# Tuning an antibody Fv against a Bacteroidota helix-turn-helix transcriptional regulator

Target: MNDKAYTKWEEMSDKSLLDTIGDFIQSHRLTQNKTQNQVAKDAGISRSTLSLLERGEKVRIDSLIQVLRVLHLLYIMDVFKIQQEISPIEYAKIKKKQRKQASHPKSKNNKKTDVEW

Starting Fv, with heavy (HC) and light (LC) chains each numbered sequentially: VH: DVQLQESGPSLVKPSQTLSLTCSVTGDAMSLHYWSWIRKFPGNRLEYMGYVRRSGWTLYNPSLKSRISITRDTSKNQYYLDLNSVTTEDTATYYCANLEDGYWGQGTLVTVSA VL: DIVLTQSPATLSVTPGNSVSLSCRASQSIDDDLHWYQQKSHESPRLLIKYASELESGIPSRFRGRGRGTRFRLSINSVETEDFGMYFCQQDALGVATFGGGTKLEIK

The two are predicted to dock like this:
């Protein structure tokens, strides 16, 4: 539970971060009542590779992906989505343009020379 | 080249907490699972649970309300606390790493009034 | 909750003869079954991992077989040092469990 303690990931060694991933994989496999052999077979990897993964040892990233797939954990891929966010400046321009479109939107530069005066 | 050694009281009164320490010497950082196992009179072995070096734990459901396994990696030690003991908790207690087959020599703990 | 049932409870043998010990699991555990020996006043000693993988330093007279729910430990030409308790142990699902043991004793 995050409320028990928060984690500063930047302070952790690579080995400790791999241990965290291993804990996550093992916990979910055990909760799903699956053996290492079952998961490894379905993931197309050796049981020894899955054992390394669960122990926080180095494995190929595609092996991790296949295990996540078998355990129905691919939802974590959502954090890898790239999103284009509208800056506050761009947001303000959009709102200003919407108000001008209600009366006279794109001729502001032309309307500015025409109207202003 | 890893050695495990249990320490703690040999006699505990009913209703008290049994507290044991396992000291690890050698390449302790190579061990991922830090386990407690007990052997009852009559040679029955019971796996009590483990703590991973990350701190994540898994406990025998029969003990879940009474057991705590913790570790202090800076001291190369890990601990067993078993609350509310009864005479049925009389056993030889082992610290162990089952992954690589390392066991302490065991310590007999008797629970009696 | 996986129950391991070992049989027989006691096995008497004359040194030089061969024996076979049985361990049955209440549900399939693939090959996640391990064998330990424990002599009087000693800690358990790992003999075999994953049903059939002999541990380093264990004599080749020890052999494990099985998969699923049925497992056996064989000792060819039993030596006097082999007498003691033998336990099977699984860690396939959740908390590890041990069988009740087989006592190997001199006939």
């Amino acid at each position: 539970m995050n409320d028990k303690a928060y984690t500063k990931w930047e302070e952790m060694s690579d080995k400790s971060l791999l241990d965290t991933i291993g804990d996550f994989i093992q916990s979910h496999r055990l909760t799903q009542n699956k053996t290492q052999n079952q998961v490894a077979k379905d993931a197309g990897i050796s049981r020894s590779t899955l054992s390394l993964l669960e122990r926080g040892e180095k494995v190929r990233i595609d092996s991790l992906i296949q295990v996540l797939r078998v355990l129905h954990l691919l939802y974590i891929m959502d954090v890898f989505k790239i999103q284009q966010e509208i800056s506050p400046i761009e947001y303000a321009k959009i709102k200003k343009k919407q108000r001008k479109q209600a009366s006279h939107p794109k001729s502001k530069n032309n309307k500015k020379t025409d109207v202003e005066w | 080249d890893v050695q495990l050694q249990e320490s703690g009281p040999s006699l505990v009164k009913p209703s008290q907490t049994l507290s044991l320490t396992c000291s690890v010497t050698g390449d302790a950082m190579s061990l991922h699972y830090w386990s407690w196992i007990r052997k009852f009179p009559g040679n029955r072995l019971e796996y009590m649970g483990y703590v991973r070096r990350s701190g994540w734990t898994l406990y025998n459901p029969s003990l879940k309300s009474r057991i705590s396994i913790t570790r202090d990696t800076s001291k190369n030690q890990y601990y067993l606390d078993l609350n509310s003991v009864t005479t049925e908790d009389t056993a030889t207690y082992y610290c162990a790493n089952l992954e690589d087959g390392y066991w302490g020599q065991g310590t007999l703990v008797t629970v009696s009034a | 909750d996986i129950v391991l049932t070992q049989s027989p409870a006691t096995l008497s043998v004359t040194p030089g003869n061969s024996v076979s010990l049985s361990c049955r699991a209440s549900q399939s555990i693939d090959d996640d079954l391990h064998w330990y020996q424990q002599k009087s006043h000693e800690s358990p000693r790992l003999l075999i991992k994953y049903a059939s993988e002999l541990e380093s330093g264990i004599p080749s007279r020890f052999r494990g077989r099985g998969r699923g729910t049925r497992f056996r430990l064989s000792i060819n030409s039993v030596e006097t040092e082999d007498f003691g308790m033998y336990f099977c142990q699984q860690d396939a699902l959740g908390v590890a469990t041990f069988g009740g043991g087989t006592k190997l004793e001199i006939k």

All structures and effects here are computed, not measured, and each outcome compares two predicted interfaces.

## Step 1: Leucine in place of HC Arg52, asparagine in place of LC Gln27, glutamate in place of LC Tyr50

HC Arg52 salt-bridges the target's Asp23 and hydrogen-bonds to Gln26 and the Glu54 backbone (residues without HC or LC are the target's). LC Tyr50 hydrogen-bonds to Arg47; LC Gln27 has no lasting contact. Will the target be bound less tightly?

Result: Yes, much less tightly, the prediction says. No reliable pose emerges. Leucine cannot make arginine's polar bonds, though the other mutations may also matter. The starting design remains the incumbent, our best so far.

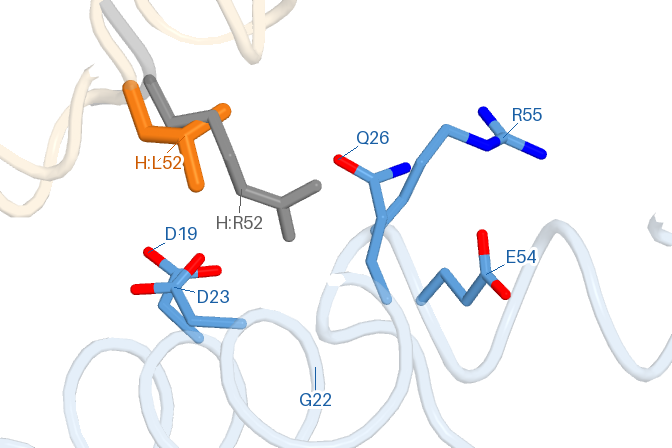
Leucine in place of HC Arg52, overlaid on the earlier pose near Asp23, Gln26 and Glu54 (old side chain gray, new orange, target blue). The close-ups each come from a single predicted structure, whose polar contacts are dashed; the text counts only contacts that most of the models share.

## Step 2: Glutamate in place of HC Met29 and LC Asp32

HC Met29 makes no stable contact, while LC Asp32 grazes Thr35, Asn37 and Arg47. How would binding shift?

Result: It would probably not shift. The longer LC Glu32 hydrogen-bonds to Asn37 and the Gln36 backbone, yet brings no clear gain. Neither mutation is kept.

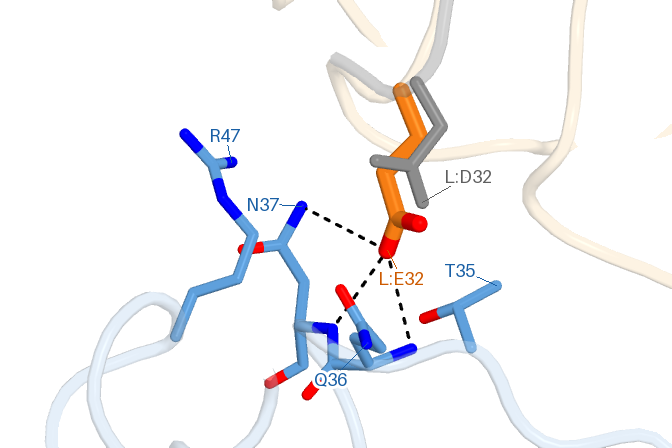
Glutamate in place of LC Asp32, with Thr35, Gln36, Asn37 and Arg47.

## Step 3: Histidine in place of HC Tyr50, tyrosine in place of HC Arg52, glutamate in place of LC Asp31

Both HC residues hydrogen-bond to Gln26, HC Arg52 also pairs with Asp23, and LC Asp31 bonds to Asn37. Do these mutations weaken the interaction?

Result: Yes, severely in the model, which finds no dependable pose. Loss of HC Arg52, shared with step 1, is a plausible but unisolated cause.

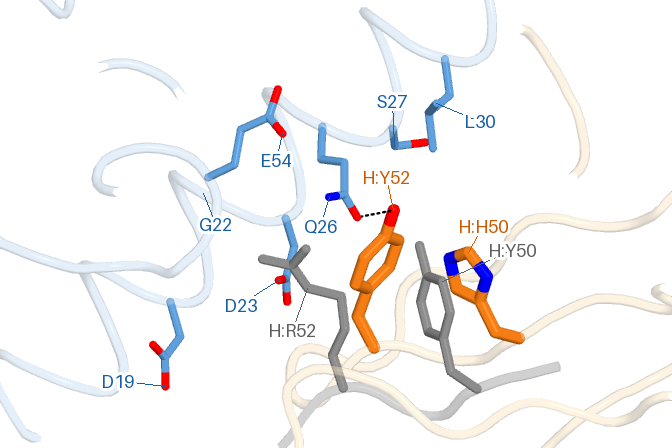
Tyrosine in place of HC Arg52 and histidine in place of HC Tyr50, near Asp23 and Gln26.

## Step 4: Serine in place of HC Arg53

This CDR-H2 arginine salt-bridges Asp19 and bonds to the Arg55 backbone, but lies near the like-charged Lys15. How would you rate the mutation?

Result: Very harmful, most likely. The complex cannot be placed with confidence. Serine is short and uncharged, so reaching Asp19 apparently matters more than avoiding Lys15.

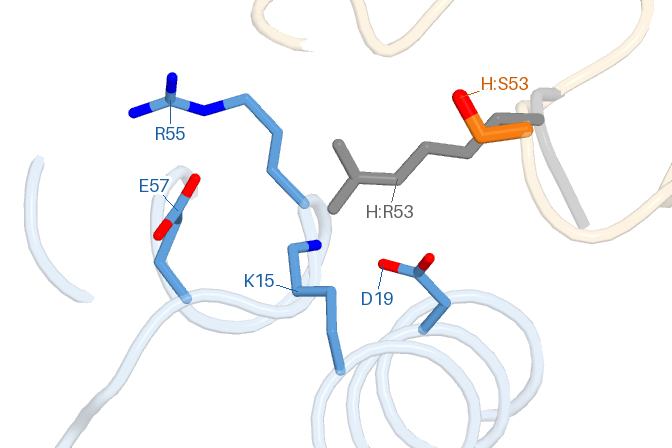
Serine in place of HC Arg53, with Lys15, Asp19 and Arg55.

## Step 5: Isoleucine in place of HC Tyr33, lysine in place of HC Tyr50, tyrosine in place of HC Glu99

Both original tyrosines hydrogen-bond to Gln26, and HC Glu99 salt-bridges Arg55. Will the target be held less tightly?

Result: No, about equally tightly, as modelled. HC Ile33 loses contact, but HC Lys50 bonds to Gln26 and HC Tyr99 to Arg55, perhaps compensating. The incumbent stays.

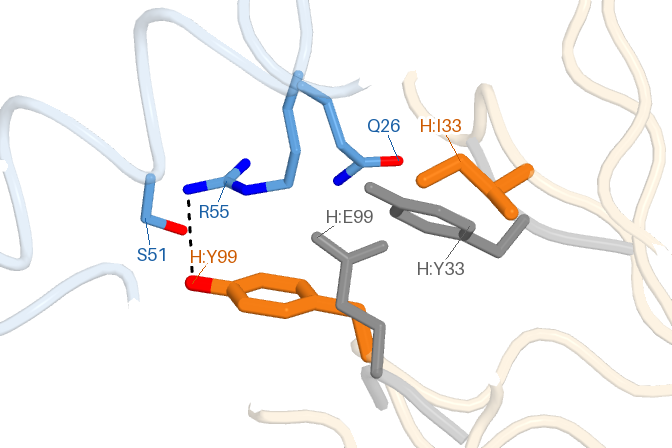
Tyrosine in place of HC Glu99 and isoleucine in place of HC Tyr33, with Gln26 and Arg55.

## Step 6: Serine in place of LC Asp31

This CDR-L1 aspartate hydrogen-bonds to Asn37. What would happen to binding?

Result: Probably little. Serine only brushes Asn37, but neighboring LC Asp32 picks up a hydrogen bond to it, which may cover the loss. The mutation is not kept.

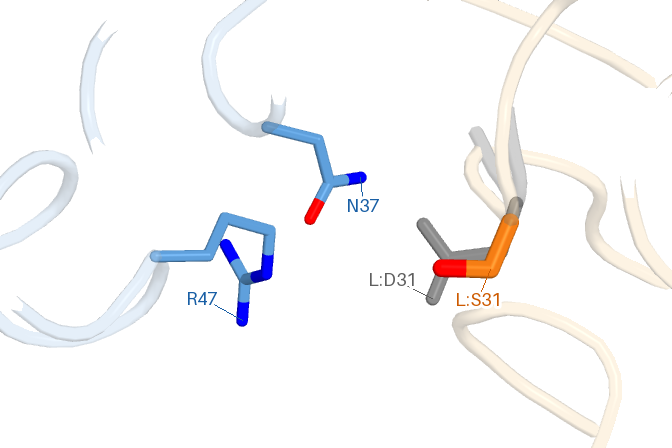
Serine in place of LC Asp31, with Asn37 and Arg47.

## Step 7: Glutamate in place of HC Met29 and LC Asp32, arginine in place of HC Ser54

HC Ser54 hydrogen-bonds to Asp23; the other two residues have little or no contact. Does this combination weaken the interaction?

Result: No, it is predicted to tighten. HC Arg54 lies against Ser16 and Asp19, and LC Glu32 bonds to Asn37. The glutamates alone were neutral in step 2, which points to the arginine, whose length and charge should suit this acidic helix face. All three enter the incumbent.

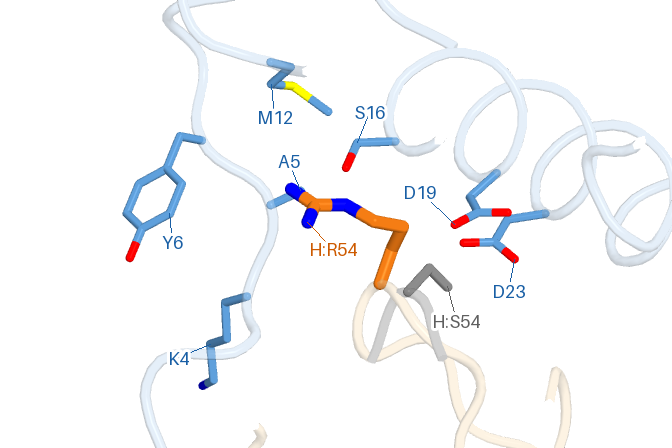
Arginine in place of HC Ser54, near Met12, Ser16, Asp19 and Asp23.

## Step 8: Arginine in place of HC Tyr33, lysine in place of HC Arg53

HC Tyr33 bonds to Gln26, and HC Arg53 pairs with Asp19. How do these mutations rate?

Result: Strongly harmful, most likely. HC Arg33 hardly reaches Gln26, while HC Lys53 loses Asp19 and remains near Lys15. Positive charge alone may not suffice there, though either mutation could be responsible.

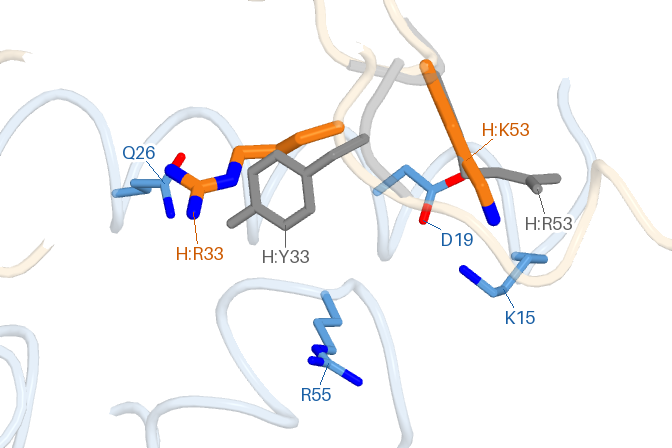
Lysine in place of HC Arg53 and arginine in place of HC Tyr33, with Lys15, Asp19 and Gln26.

## Step 9: Isoleucine in place of HC Tyr33, leucine in place of LC Gly94

The tyrosine bonds to Gln26; the CDR-L3 glycine skims Leu30. Will the target be bound less tightly?

Result: Yes, far less tightly in the prediction, with no trustworthy pose. HC Ile33 was tolerated in step 5's different setting, so suspicion falls on LC position 94, which may need glycine's smallness or flexibility.

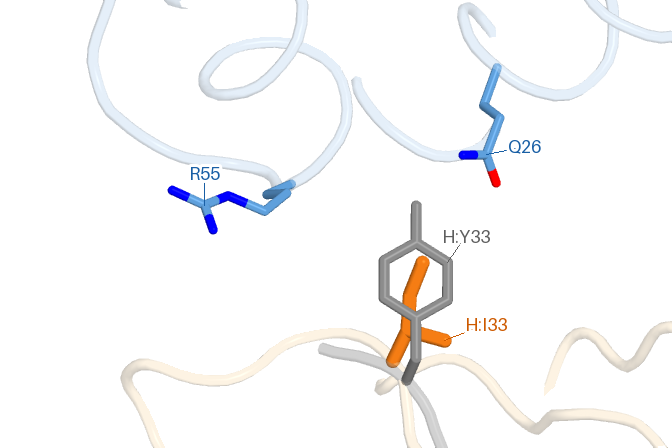
Isoleucine in place of HC Tyr33, with Gln26 and Arg55.

## Step 10: Tyrosine in place of LC Leu93

This CDR-L3 leucine rests against the loop of Asn33, Lys34 and Thr35. How would binding shift?

Result: It would probably strengthen. Tyrosine keeps those contacts and adds a hydrogen bond to Gln38. A broad ring with a polar tip seems to suit this polar loop, and it joins the incumbent.

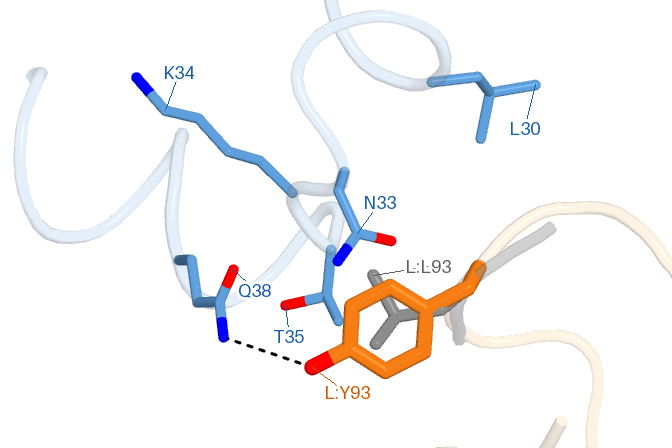
Tyrosine in place of LC Leu93, with Asn33, Lys34, Thr35 and Gln38.

## Step 11: Valine in place of LC Tyr93, proline in place of LC Gly94

The tyrosine covers the Asn33–Thr35 loop, and the glycine lightly touches Leu30. Does this pair weaken the interaction?

Result: Yes, a large weakening is predicted, and the pose becomes uncertain. Valine offers less surface and proline restricts the backbone; either could explain it.

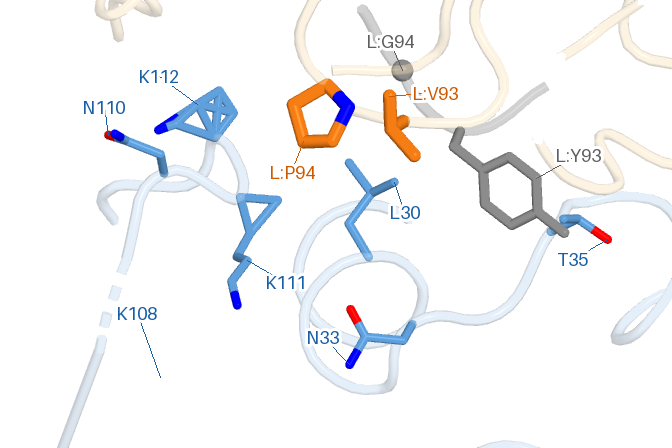
Valine in place of LC Tyr93 and proline in place of LC Gly94, near Leu30, Asn33 and Thr35.

## Step 12: Tyrosine in place of LC Asp31, aspartate in place of LC Ala92, serine in place of LC Tyr93

LC Asp31 bonds to Asn37, LC Ala92 grazes Arg29 and Lys34–Gln36, and LC Tyr93 spans Asn33–Thr35. How would you rate this set?

Result: Very harmful, most likely, with no convincing pose. Losing the ring at LC position 93 may contribute, but the three effects cannot be separated.

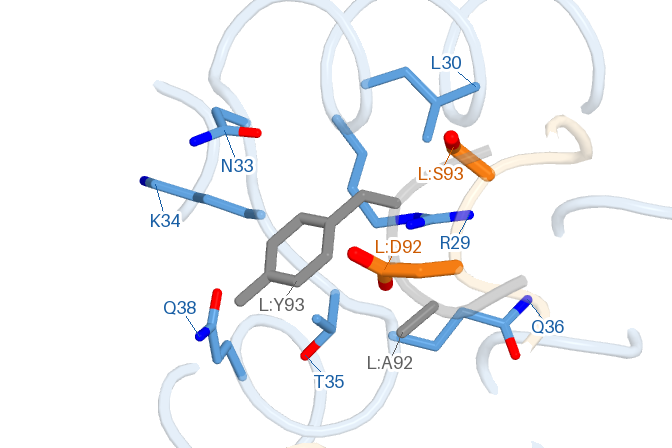
Serine in place of LC Tyr93 and aspartate in place of LC Ala92, overlaid on the earlier pose near Arg29 and Asn33–Gln36.

## Step 13: Leucine in place of HC Arg53, phenylalanine in place of LC Tyr50

The arginine lies against Asp19, and the CDR-L2 tyrosine bonds to Arg47. Will the target be held less tightly?

Result: Yes, much less tightly, as computed. HC Leu53 scarcely meets Asp19, and LC Phe50 touches Arg47 without a hydrogen bond. Either lost interaction could matter.

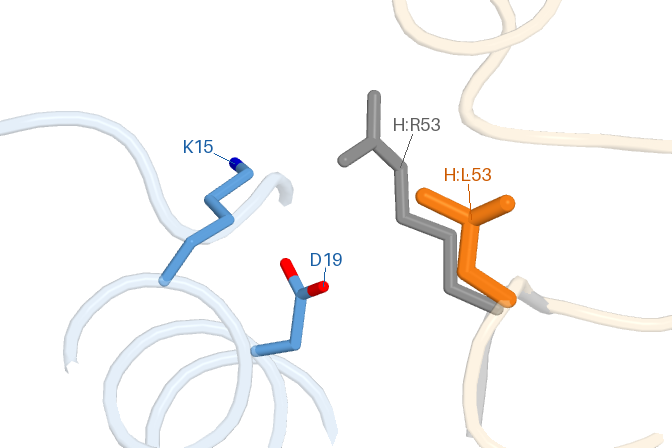
Leucine in place of HC Arg53, with Lys15 and Asp19.

## Step 14: Isoleucine in place of HC Leu58, phenylalanine in place of LC Asp30, lysine in place of LC Tyr93

HC Leu58 brushes Leu30, LC Asp30 touches Asn37, and LC Tyr93 contacts Asn33–Thr35 and Gln38. How would binding change?

Result: It would likely weaken sharply. HC Ile58 packs against Leu30 and LC Phe30 against Asn37 and Gln38, but LC Lys93 retains only Thr35. Lost loop coverage may outweigh the added packing.

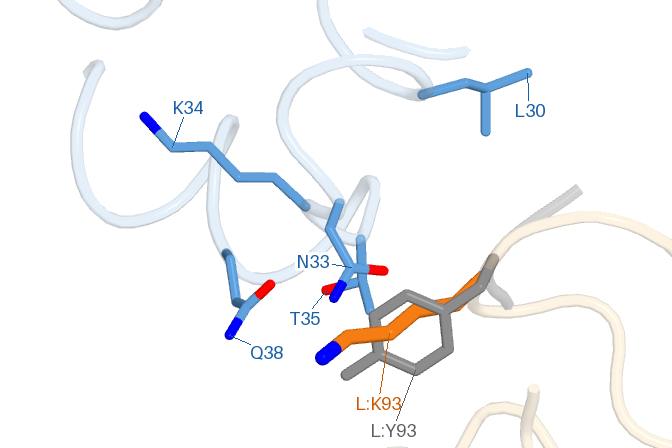
Lysine in place of LC Tyr93, with Asn33, Lys34, Thr35 and Gln38.

## Step 15: Leucine in place of HC Arg53

The arginine sits against Asp19, close to Lys15. Does this mutation by itself weaken the interaction?

Result: Yes, greatly in the model, enough to account for step 13. Leucine hardly contacts Asp19, and HC Arg52 and HC Trp56 lose their packing against Gln26. The arginine may help seat the whole CDR-H2 loop.

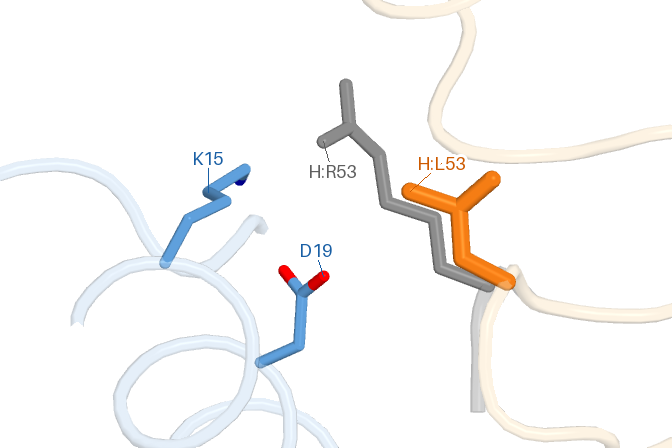
Leucine in place of HC Arg53, with Lys15 and Asp19.

## Step 16: Glutamate in place of HC Tyr33, arginine in place of HC Tyr50

Both tyrosines hydrogen-bond to Gln26. How does this pair rate?

Result: Beneficial, most likely, and both are kept. HC Arg50 maintains the Gln26 bond, HC Glu33 makes no lasting target contact, and HC Trp56 gains packing against Asp23. These contacts do not clearly explain the gain, and neither mutation can be credited alone.

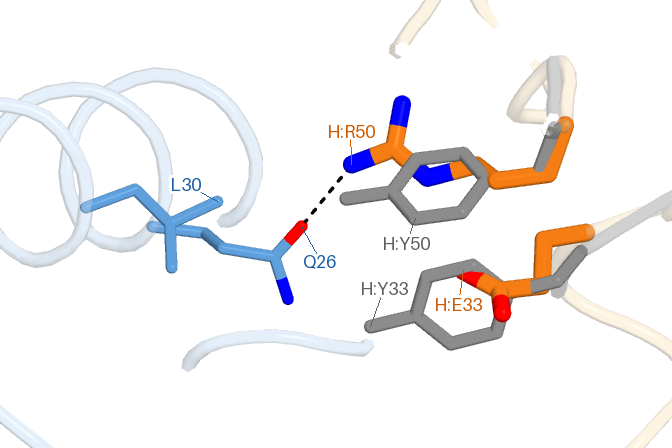
Arginine in place of HC Tyr50 and glutamate in place of HC Tyr33, with Gln26 and Leu30.

## What this target wants

The best design combines steps 7, 10 and 16 and is predicted to bind far better than the starting Fv.

Final Fv: VH: DVQLQESGPSLVKPSQTLSLTCSVTGDAESLHEWSWIRKFPGNRLEYMGRVRRRGWTLYNPSLKSRISITRDTSKNQYYLDLNSVTTEDTATYYCANLEDGYWGQGTLVTVSA VL: DIVLTQSPATLSVTPGNSVSLSCRASQSIDDELHWYQQKSHESPRLLIKYASELESGIPSRFRGRGRGTRFRLSINSVETEDFGMYFCQQDAYGVATFGGGTKLEIK

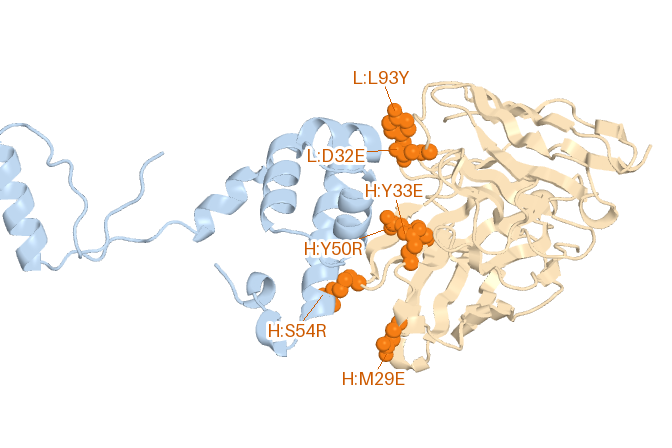
The final complex, with the target pale blue, the binder pale orange and changed side chains as orange spheres.

The predictions favor an arginine-rich CDR-H2 facing the target's acidic helix: HC Arg52 at Asp23, with HC Arg53 and HC Arg54 around Asp19. Alongside them, HC Trp56 packs against the helix and HC position 50 supplies a hydrogen bond to Gln26.

On the light chain, they favor tyrosine at LC position 93 over Asn33–Thr35, although its Gln38 bond is absent from the final model. Polar CDR-L1 side chains meet Asn37, LC Tyr50 meets Arg47, and HC Glu99 pairs with Arg55. HC position 33 and LC position 31 tolerate some change.

Above all, the predictions argue against replacing HC Arg53. Every variant lacking HC Arg52 or LC Gly94, or giving up LC Tyr93, also fares far worse, though always with other mutations present.